# A nanobody against a Fido domain-containing protein from Bacillales

Target sequence: MYVALTREQIIGLHDELLNLYGGMPGEKEPGLIDSLVVKPFTTYFGEEQYPGLFLKAAVYLHGFAIAQYFNDGNKRTGVYCALVFLDLNGYELTASWEELYDVALMVANKQMGLDELAIWLESNSVERRENDNE

Starting nanobody sequence: QVQLVESGGGLVQVGGSLRLSCVVSGSDGLPLIMGWYRQAPGKRREMVADILLEEFARYAGSVKGRFTISRDNAKKTSYLQMNNVKPEDTGVYYCRLLPVGTYWGQGTQVTVSS

Modelled complex:
């Protein structure tokens, strides 16, 4: 079972990004992000619509890159959400933040779709291993 | 270059308290996640606690209610307050942070004696 991001965590990440990069605060419309909060774990007739860790991570990034939930910082919020989501679930992105942002731009320009993004995220992640005697 | 320096380890009696510190240097921004891991001899390194931003803390079941993680962003420091320590808490404690990847500090030894 994967650890989901909460509404409060997503808002906190967005606020931190505004502290670092500036921009207009707030949601574009009140409550708008609630749909993205639940989207990666949506089921329909008992079936997950976005199965697997990397597809769920892609939903966070793709959702923010395609839609305007906040007035500013949507792409960066999507990047931070994917990064944090993977980390909370034991995976670390090996790509630089700049590579992640470039991918977010490709998604925003519709040059990369959701499934392609999931494949990219998986290819650029490693499972965090505990150091152990071997 | 990002560096993590753990301190505050030492010998502590069962039931006692100890406070560990991790100082981050060389980082341009505020870490998103700061965490503590530990490794006992012959065992895997395991998560003890982490904290996202300043508010969203998580704890391993074995330490919940006894340990508290916190951070001071002005000092770029995280703290692990260890109360009511047990022999199974003995090990080397490591600091970790995100987004700067899988950087680990050198660790600080905690030894719980009866």
């Amino acid at each position: 079972m994967y650890v989901a991001l909460t509404r409060e965590q997503i808002i906190g990440l967005h606020d931190e990004l505004l502290n670092l990069y500036g921009g207009m605060p707030g949601e574009k419309e009140p409550g708008l992000i609630d749909s993205l909060v639940v989207k990666p774990f949506t089921t329909y007739f008992g079936e997950e619509q976005y199965p697997g860790l990397f597809l769920k991570a892609a939903v966070y990034l793709h959702g923010f890159a395609i839609a305007q939930y906040f007035n500013d910082g949507n792409k960066r919020t999507g990047v931070y959400c994917a990064l944090v989501f993977l980390d909370l679930n034991g995976y670390e992105l090996t790509a630089s933040w700049e590579e992640l942002y470039d991918v977010a731009l490709m998604v925003a320009n519709k040059q990369m779709g959701l499934d392609e993004l999931a494949i990219w995220l998986e290819s650029n992640s490693v499972e965090r291993r505990e150091n152990d005697n071997e | 270059q990002v560096q993590l320096v753990e301190s505050g380890g030492g010998l502590v009696q069962v039931g006692g308290s100890l406070r560990l510190s991790c100082v981050v240097s060389g980082s341009d921004g505020l870490p998103l996640i700061m965490g503590w891991y530990r490794q006992a001899p012959g065992k895997r390194r395991e998560m003890v606690a982490d904290i996202l931003l300043e508010e969203f803390a998580r704890y391993a079941g074995s330490v919940k209610g006894r340990f508290t993680i916190s951070r001071d962003n002005a000092k770029k420091t995280s703290y692990l307050q260890m109360n009511n320590v047990k022999p199974e808490d003995t090990g080397v404690y490591y600091c970790r942070l995100l987004p700067v990847g899988t950087y680990w500090g050198q660790g600080t030894q905690v030894t719980v004696s009866s």

The site spanned two helical stretches of the target, one presenting E8, Q9, G12, L13 and E16, the other Y80, L83, V84, D87 and L88. The nanobody's CDR2 lay along the first and reached the second, CDR1 bridged both, and CDR3 met the second along with target E92 on a nearby strand. Framework residues touched the target's C-terminal loop.

Residues are numbered sequentially along each chain, not by an antibody scheme. All structures and shifts in binding were computed, and none was confirmed by measurement.

## Design 1: E55S/P99V

E55S/P99V was classed as affinity-enhancing in the prediction and became the parent sequence. Position 55 in CDR2 had no lasting target contact as either residue, and position 99 in CDR3 only grazed target L83 before and after. Nanobody L32, however, gained contact with L83. Removing a negative charge near an acidic site may have helped, as may freeing the backbone from proline, but the two changes could not be separated.

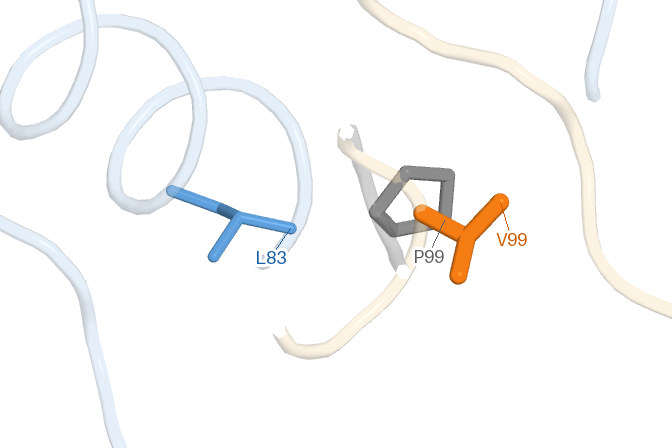
P99V beside target L83, with the old side chain gray, the new one orange and target residues blue, as in all the close-ups. The close-ups each come from a single predicted structure, whose polar contacts are dashed; the text follows the consensus of the predictions, so the two can differ.

## Design 2: F56L

F56L sent predicted affinity sharply down, and the parent sequence stayed. The phenylalanine in CDR2 had rested against target E8 and Q9, whereas leucine reached only Q9. A broad, flat ring can cover the aliphatic parts of two polar side chains, and leucine was probably too small to do so.

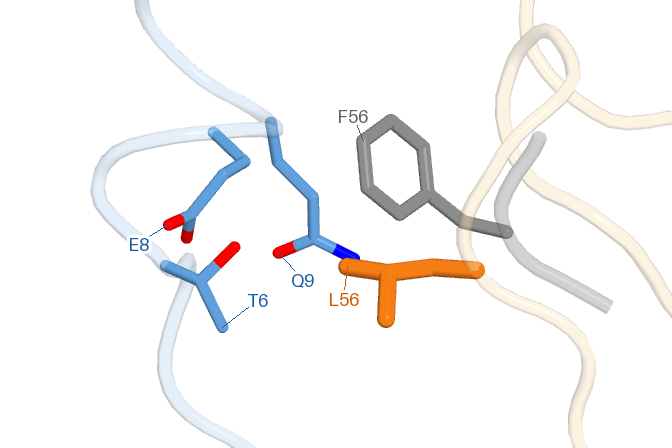
F56L with target T6, E8 and Q9.

## Design 3: L32Q

For L32Q, modelled binding showed a large loss relative to the parent sequence. The CDR1 leucine had sat against target Y80, L83 and V84. Glutamine kept Y80 and reached W97 but left both aliphatic residues, and nanobody L30 came away from target E16. An amide is costly to bury without hydrogen-bond partners, which this hydrophobic patch seemed unable to offer.

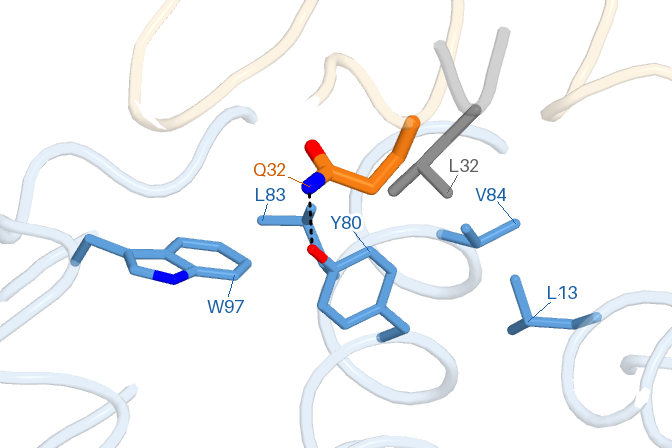
L32Q with target L13, Y80, L83, V84 and W97.

## Design 4: A57P/T102S

A57P/T102S was predicted to enhance affinity, and both changes were carried forward. Neither alanine nor proline at 57 made steady contact with the target, and serine at 102 lay against target E92 just as threonine had. The contacts did not explain the gain. Proline might have stiffened CDR2, but it was never tested alone.

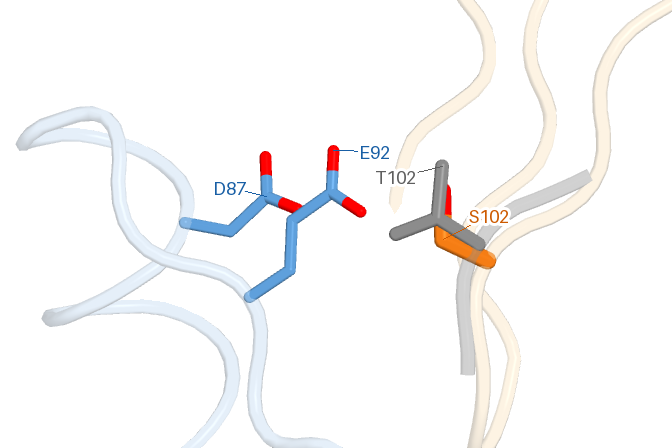
T102S with target D87 and E92.

## Design 5: L52F/S102L

With L52F/S102L, predicted affinity went down, and neither change was kept. Phenylalanine at 52 retained the leucine's contacts with target Q9 and V84 and added L13. Leucine at 102 still touched target E92, but the salt bridge from nanobody R96 to E92 disappeared. A greasy side chain beside that carboxylate may have disturbed the pairing, though the extra bulk at 52 could also have been responsible.

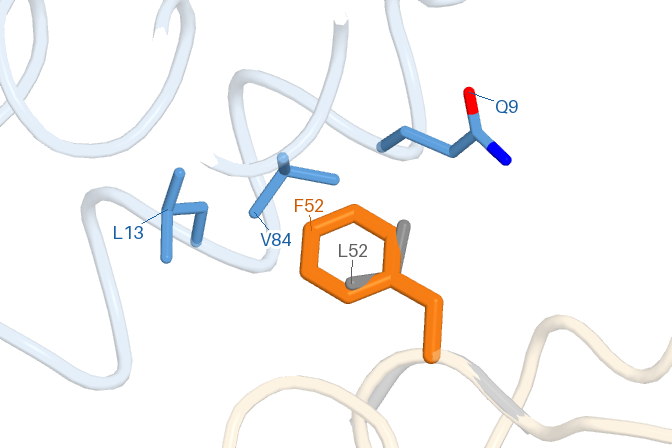
L52F with target Q9, L13 and V84.

## Design 6: L32H

L32H fell far behind the parent sequence in computed binding. Histidine kept target Y80 and V84 and formed a hydrogen bond to E16, but gave up L83. The new bond evidently did not compensate. As with glutamine, the likely cost was placing a polar group on a hydrophobic surface.

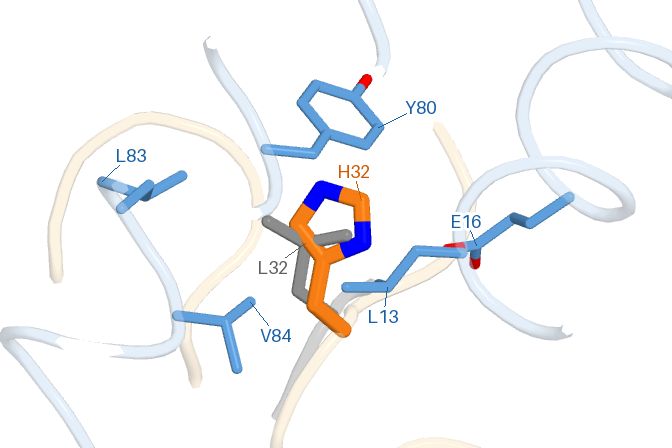
L32H with target L13, E16, Y80, L83 and V84.

## Design 7: L98Y

L98Y was classed as affinity-reducing by the prediction and was dropped. The CDR3 leucine had touched target L83 and D87, while tyrosine kept only D87. Nanobody I33 lost target L88, W104 lost target R128, and nanobody R58 ended up near the like charge of R128. These scattered effects suggested that the ring fitted poorly and shifted its neighbours.

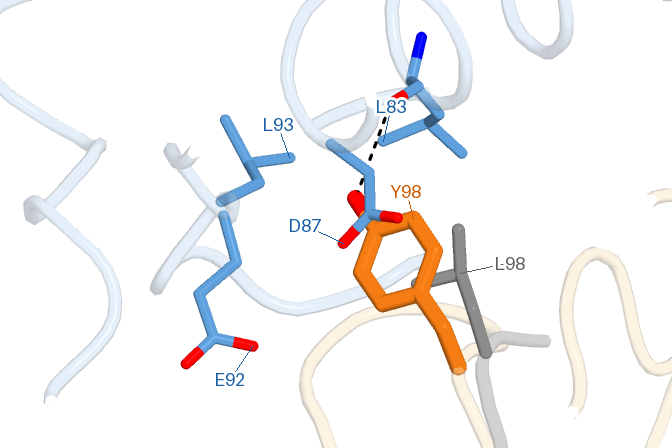
L98Y with target L83, D87, E92 and L93.

## Design 8: L32F/F56I

L32F/F56I brought predicted affinity steeply down and left the parent sequence in place. Phenylalanine at 32 lost target L83 but spread across L13, E16, L17, Y80 and V84. Isoleucine at 56 abandoned target E8 and Q9 and found no stable replacement. New hydrogen bonds, from the nanobody's L30 backbone to target E16 and from S55 to target Q9, did not rescue the design. Given design 2, I suspected the missing ring at 56, though this pair alone could not establish that.

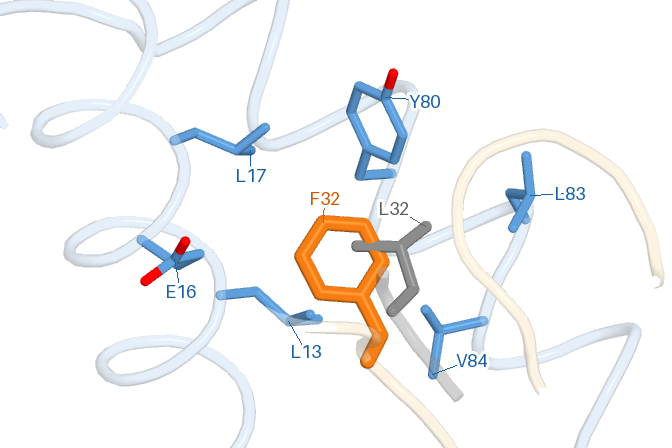
L32F with target L13, E16, L17, Y80, L83 and V84.

## Design 9: F56E/L98Y

For F56E/L98Y, the predicted result was a large loss against the parent sequence. The complex could not be modelled with confidence, so the fate of F56's contacts with target E8 and Q9, and L98's with L83 and D87, was unreadable. Glutamate near target E8 would be expected to repel it, and L98Y had already fared worse alone.

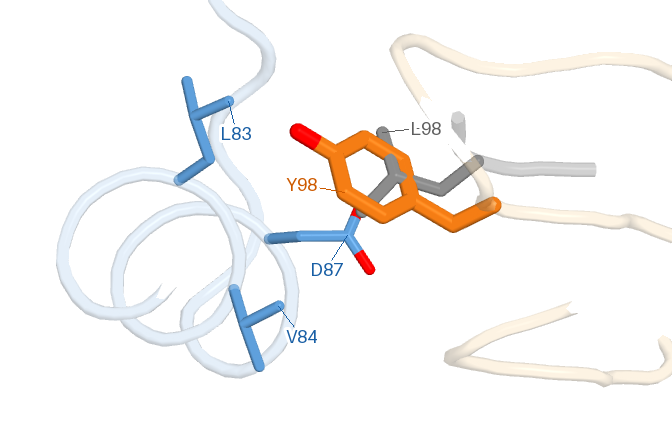
L98Y with target L83, V84 and D87.

## Design 10: R58I/L98W

R58I/L98W was predicted to be strongly affinity-reducing and was discarded. Again, no reliable binding geometry emerged. In the parent sequence, R58 lay against target L88 and hydrogen-bonded to its backbone, a bond that isoleucine's side chain cannot make. Tryptophan also added considerable bulk where L98 had met target L83 and D87. Either could account for the loss.

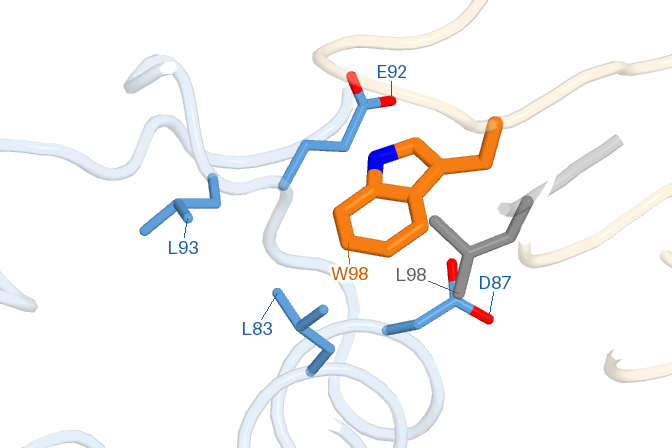
L98W with target L83, D87, E92 and L93.

## Design 11: G101R

G101R moved predicted affinity up and joined the parent sequence. Neither glycine nor arginine at this CDR3 position held a steady target contact. Some contacts even lapsed: nanobody I33 with target L88, R96 with target R128, and L98 with target L83. The contacts therefore gave no clear explanation. Arginine may have offered longer-range attraction to the acidic surface around target D87 and E92, or replacing glycine may have steadied the loop.

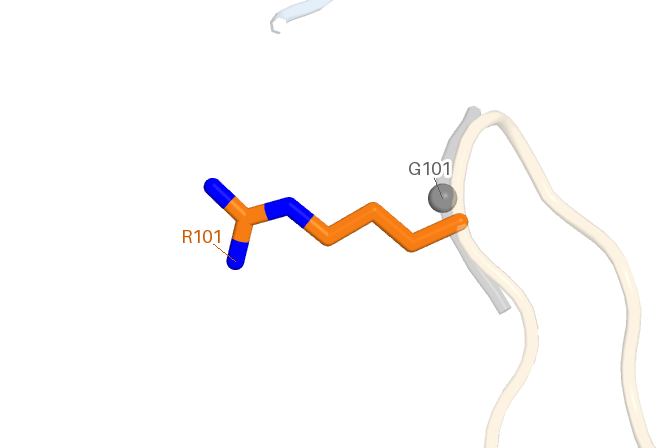
G101R, with no target residue near enough to be drawn.

## Design 12: L52H/F56L

Modelled binding for L52H/F56L was far below that of the parent sequence. No trustworthy pose was available for comparison. The pair put a polar ring where L52 had met target Q9 and V84, and removed the ring that had covered target E8 and Q9. F56L had been damaging alone, so histidine's share remained unknown.

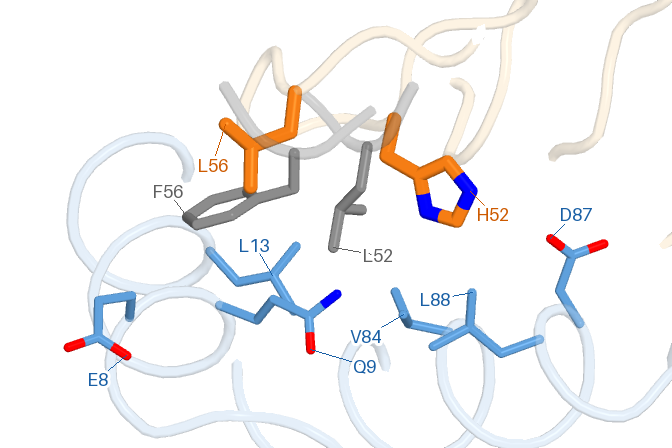
L52H/F56L with target E8, Q9, L13, V84, D87 and L88.

## Design 13: F56L

F56L, now on the updated parent sequence, was predicted to reduce affinity, though less severely than before. This time leucine touched target E8 and G12 and let go of Q9. Nanobody E54 gained a backbone hydrogen bond to target E16 but brought the two negative charges together, while I33 lost target D87 and Y37 lost target R128. In neither background did leucine span both E8 and Q9.

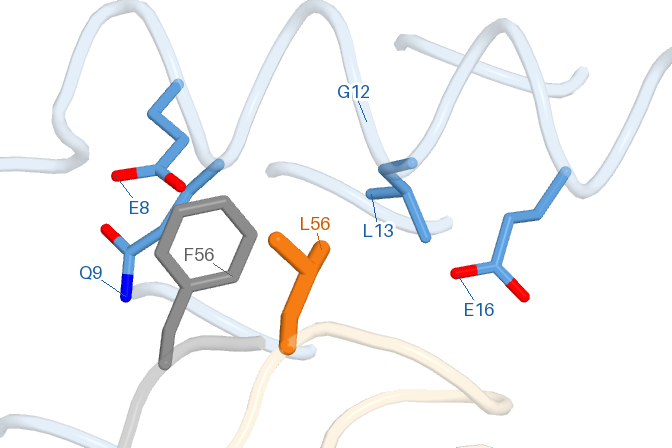
F56L with target E8, Q9, G12, L13 and E16.

## Design 14: L98T

L98T took computed affinity a long way down and was not retained. Threonine kept the leucine's contact with target D87 and added a hydrogen bond to it. However, nanobody R96 lost its salt bridge to target E92, and Y37 lost its packing against target R128. Together with the tyrosine result, this suggested that leucine's size and nonpolar shape supported the surrounding interface.

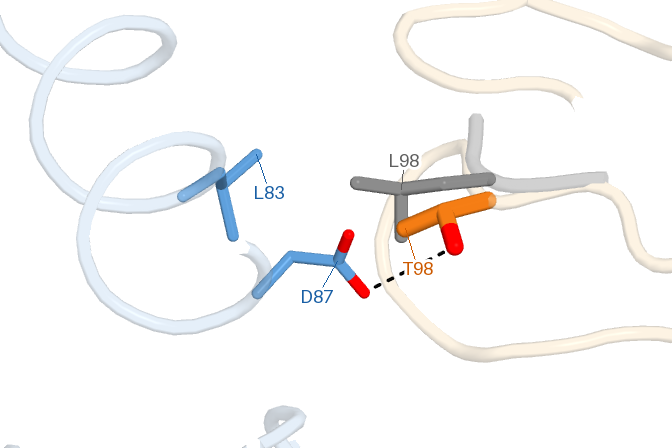
L98T with target L83 and D87.

## Design 15: L30M/S102G

L30M/S102G was roughly level with the parent sequence in predicted binding and was not adopted. Methionine kept the leucine's contacts with target E16 and L20 and extended to Y80. Glycine gave up the hydrogen bond that S102 made to target E92 in this parent sequence. Both positions may have been tolerant, or a gain at one may have offset a loss at the other.

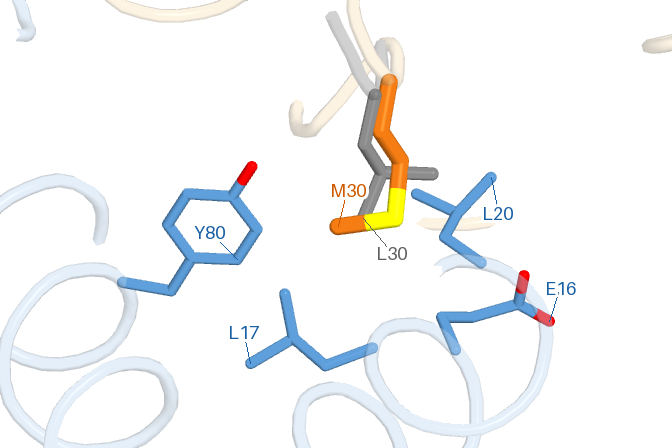
L30M with target E16, L17, L20 and Y80.

## Design 16: L32F

L32F was classed as about affinity-neutral in the prediction, so leucine stayed. The ring kept target Y80 and exchanged L83 and V84 for L13, E16 and L17, while nanobody L30 lost target L20. One largely hydrophobic footing apparently substituted for another. This also pointed to F56I as the main liability in design 8, although the parent sequence had since acquired R101.

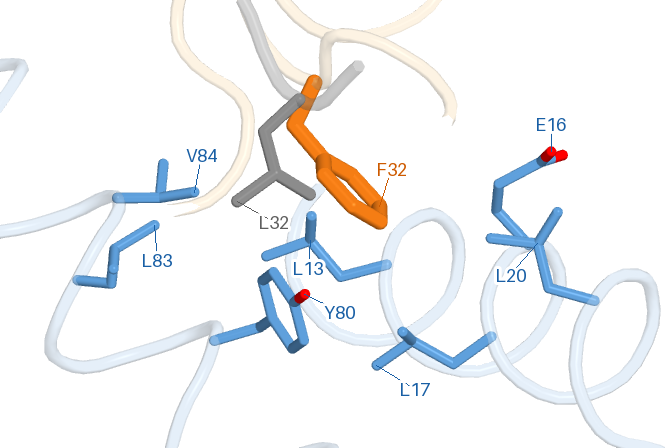
L32F with target L13, E16, L17, L20, Y80, L83 and V84.

## The final design and what the predictions favor

The best was design 11, which carried E55S/A57P/P99V/G101R/T102S. It was predicted to bind far better than the starting nanobody, and its interface was modelled with confidence.

Final sequence: QVQLVESGGGLVQVGGSLRLSCVVSGSDGLPLIMGWYRQAPGKRREMVADILLESFPRYAGSVKGRFTISRDNAKKTSYLQMNNVKPEDTGVYYCRLLVVRSYWGQGTQVTVSS

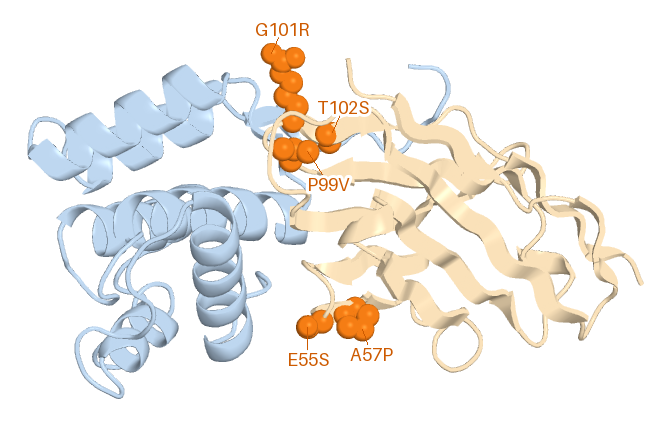
The whole final complex, with the target pale blue, the nanobody pale orange and the side chains that differ from the start as orange spheres.

The predictions favored a hydrophobic side chain at nanobody position 32, leucine or phenylalanine, near target Y80. They also favored phenylalanine at 56 over target E8 and Q9, and leucine at 98 beside target D87. Around these, nanobody L52 and L53 covered the target helix from Q9 to E16, R58 bonded to the backbone of target L88, and R96 paired with target D87 and E92. Those supporting residues were never changed alone, so their individual importance remained an inference.

The gains came from CDR2 and CDR3 positions with little direct contact, and included removing an acid and adding an arginine, which would suit this acidic site. The predictions argued against polar residues at 32, loss of the ring at 56, and either an aromatic or a small polar residue at 98. Even a new hydrogen bond did not make up for disturbing those positions.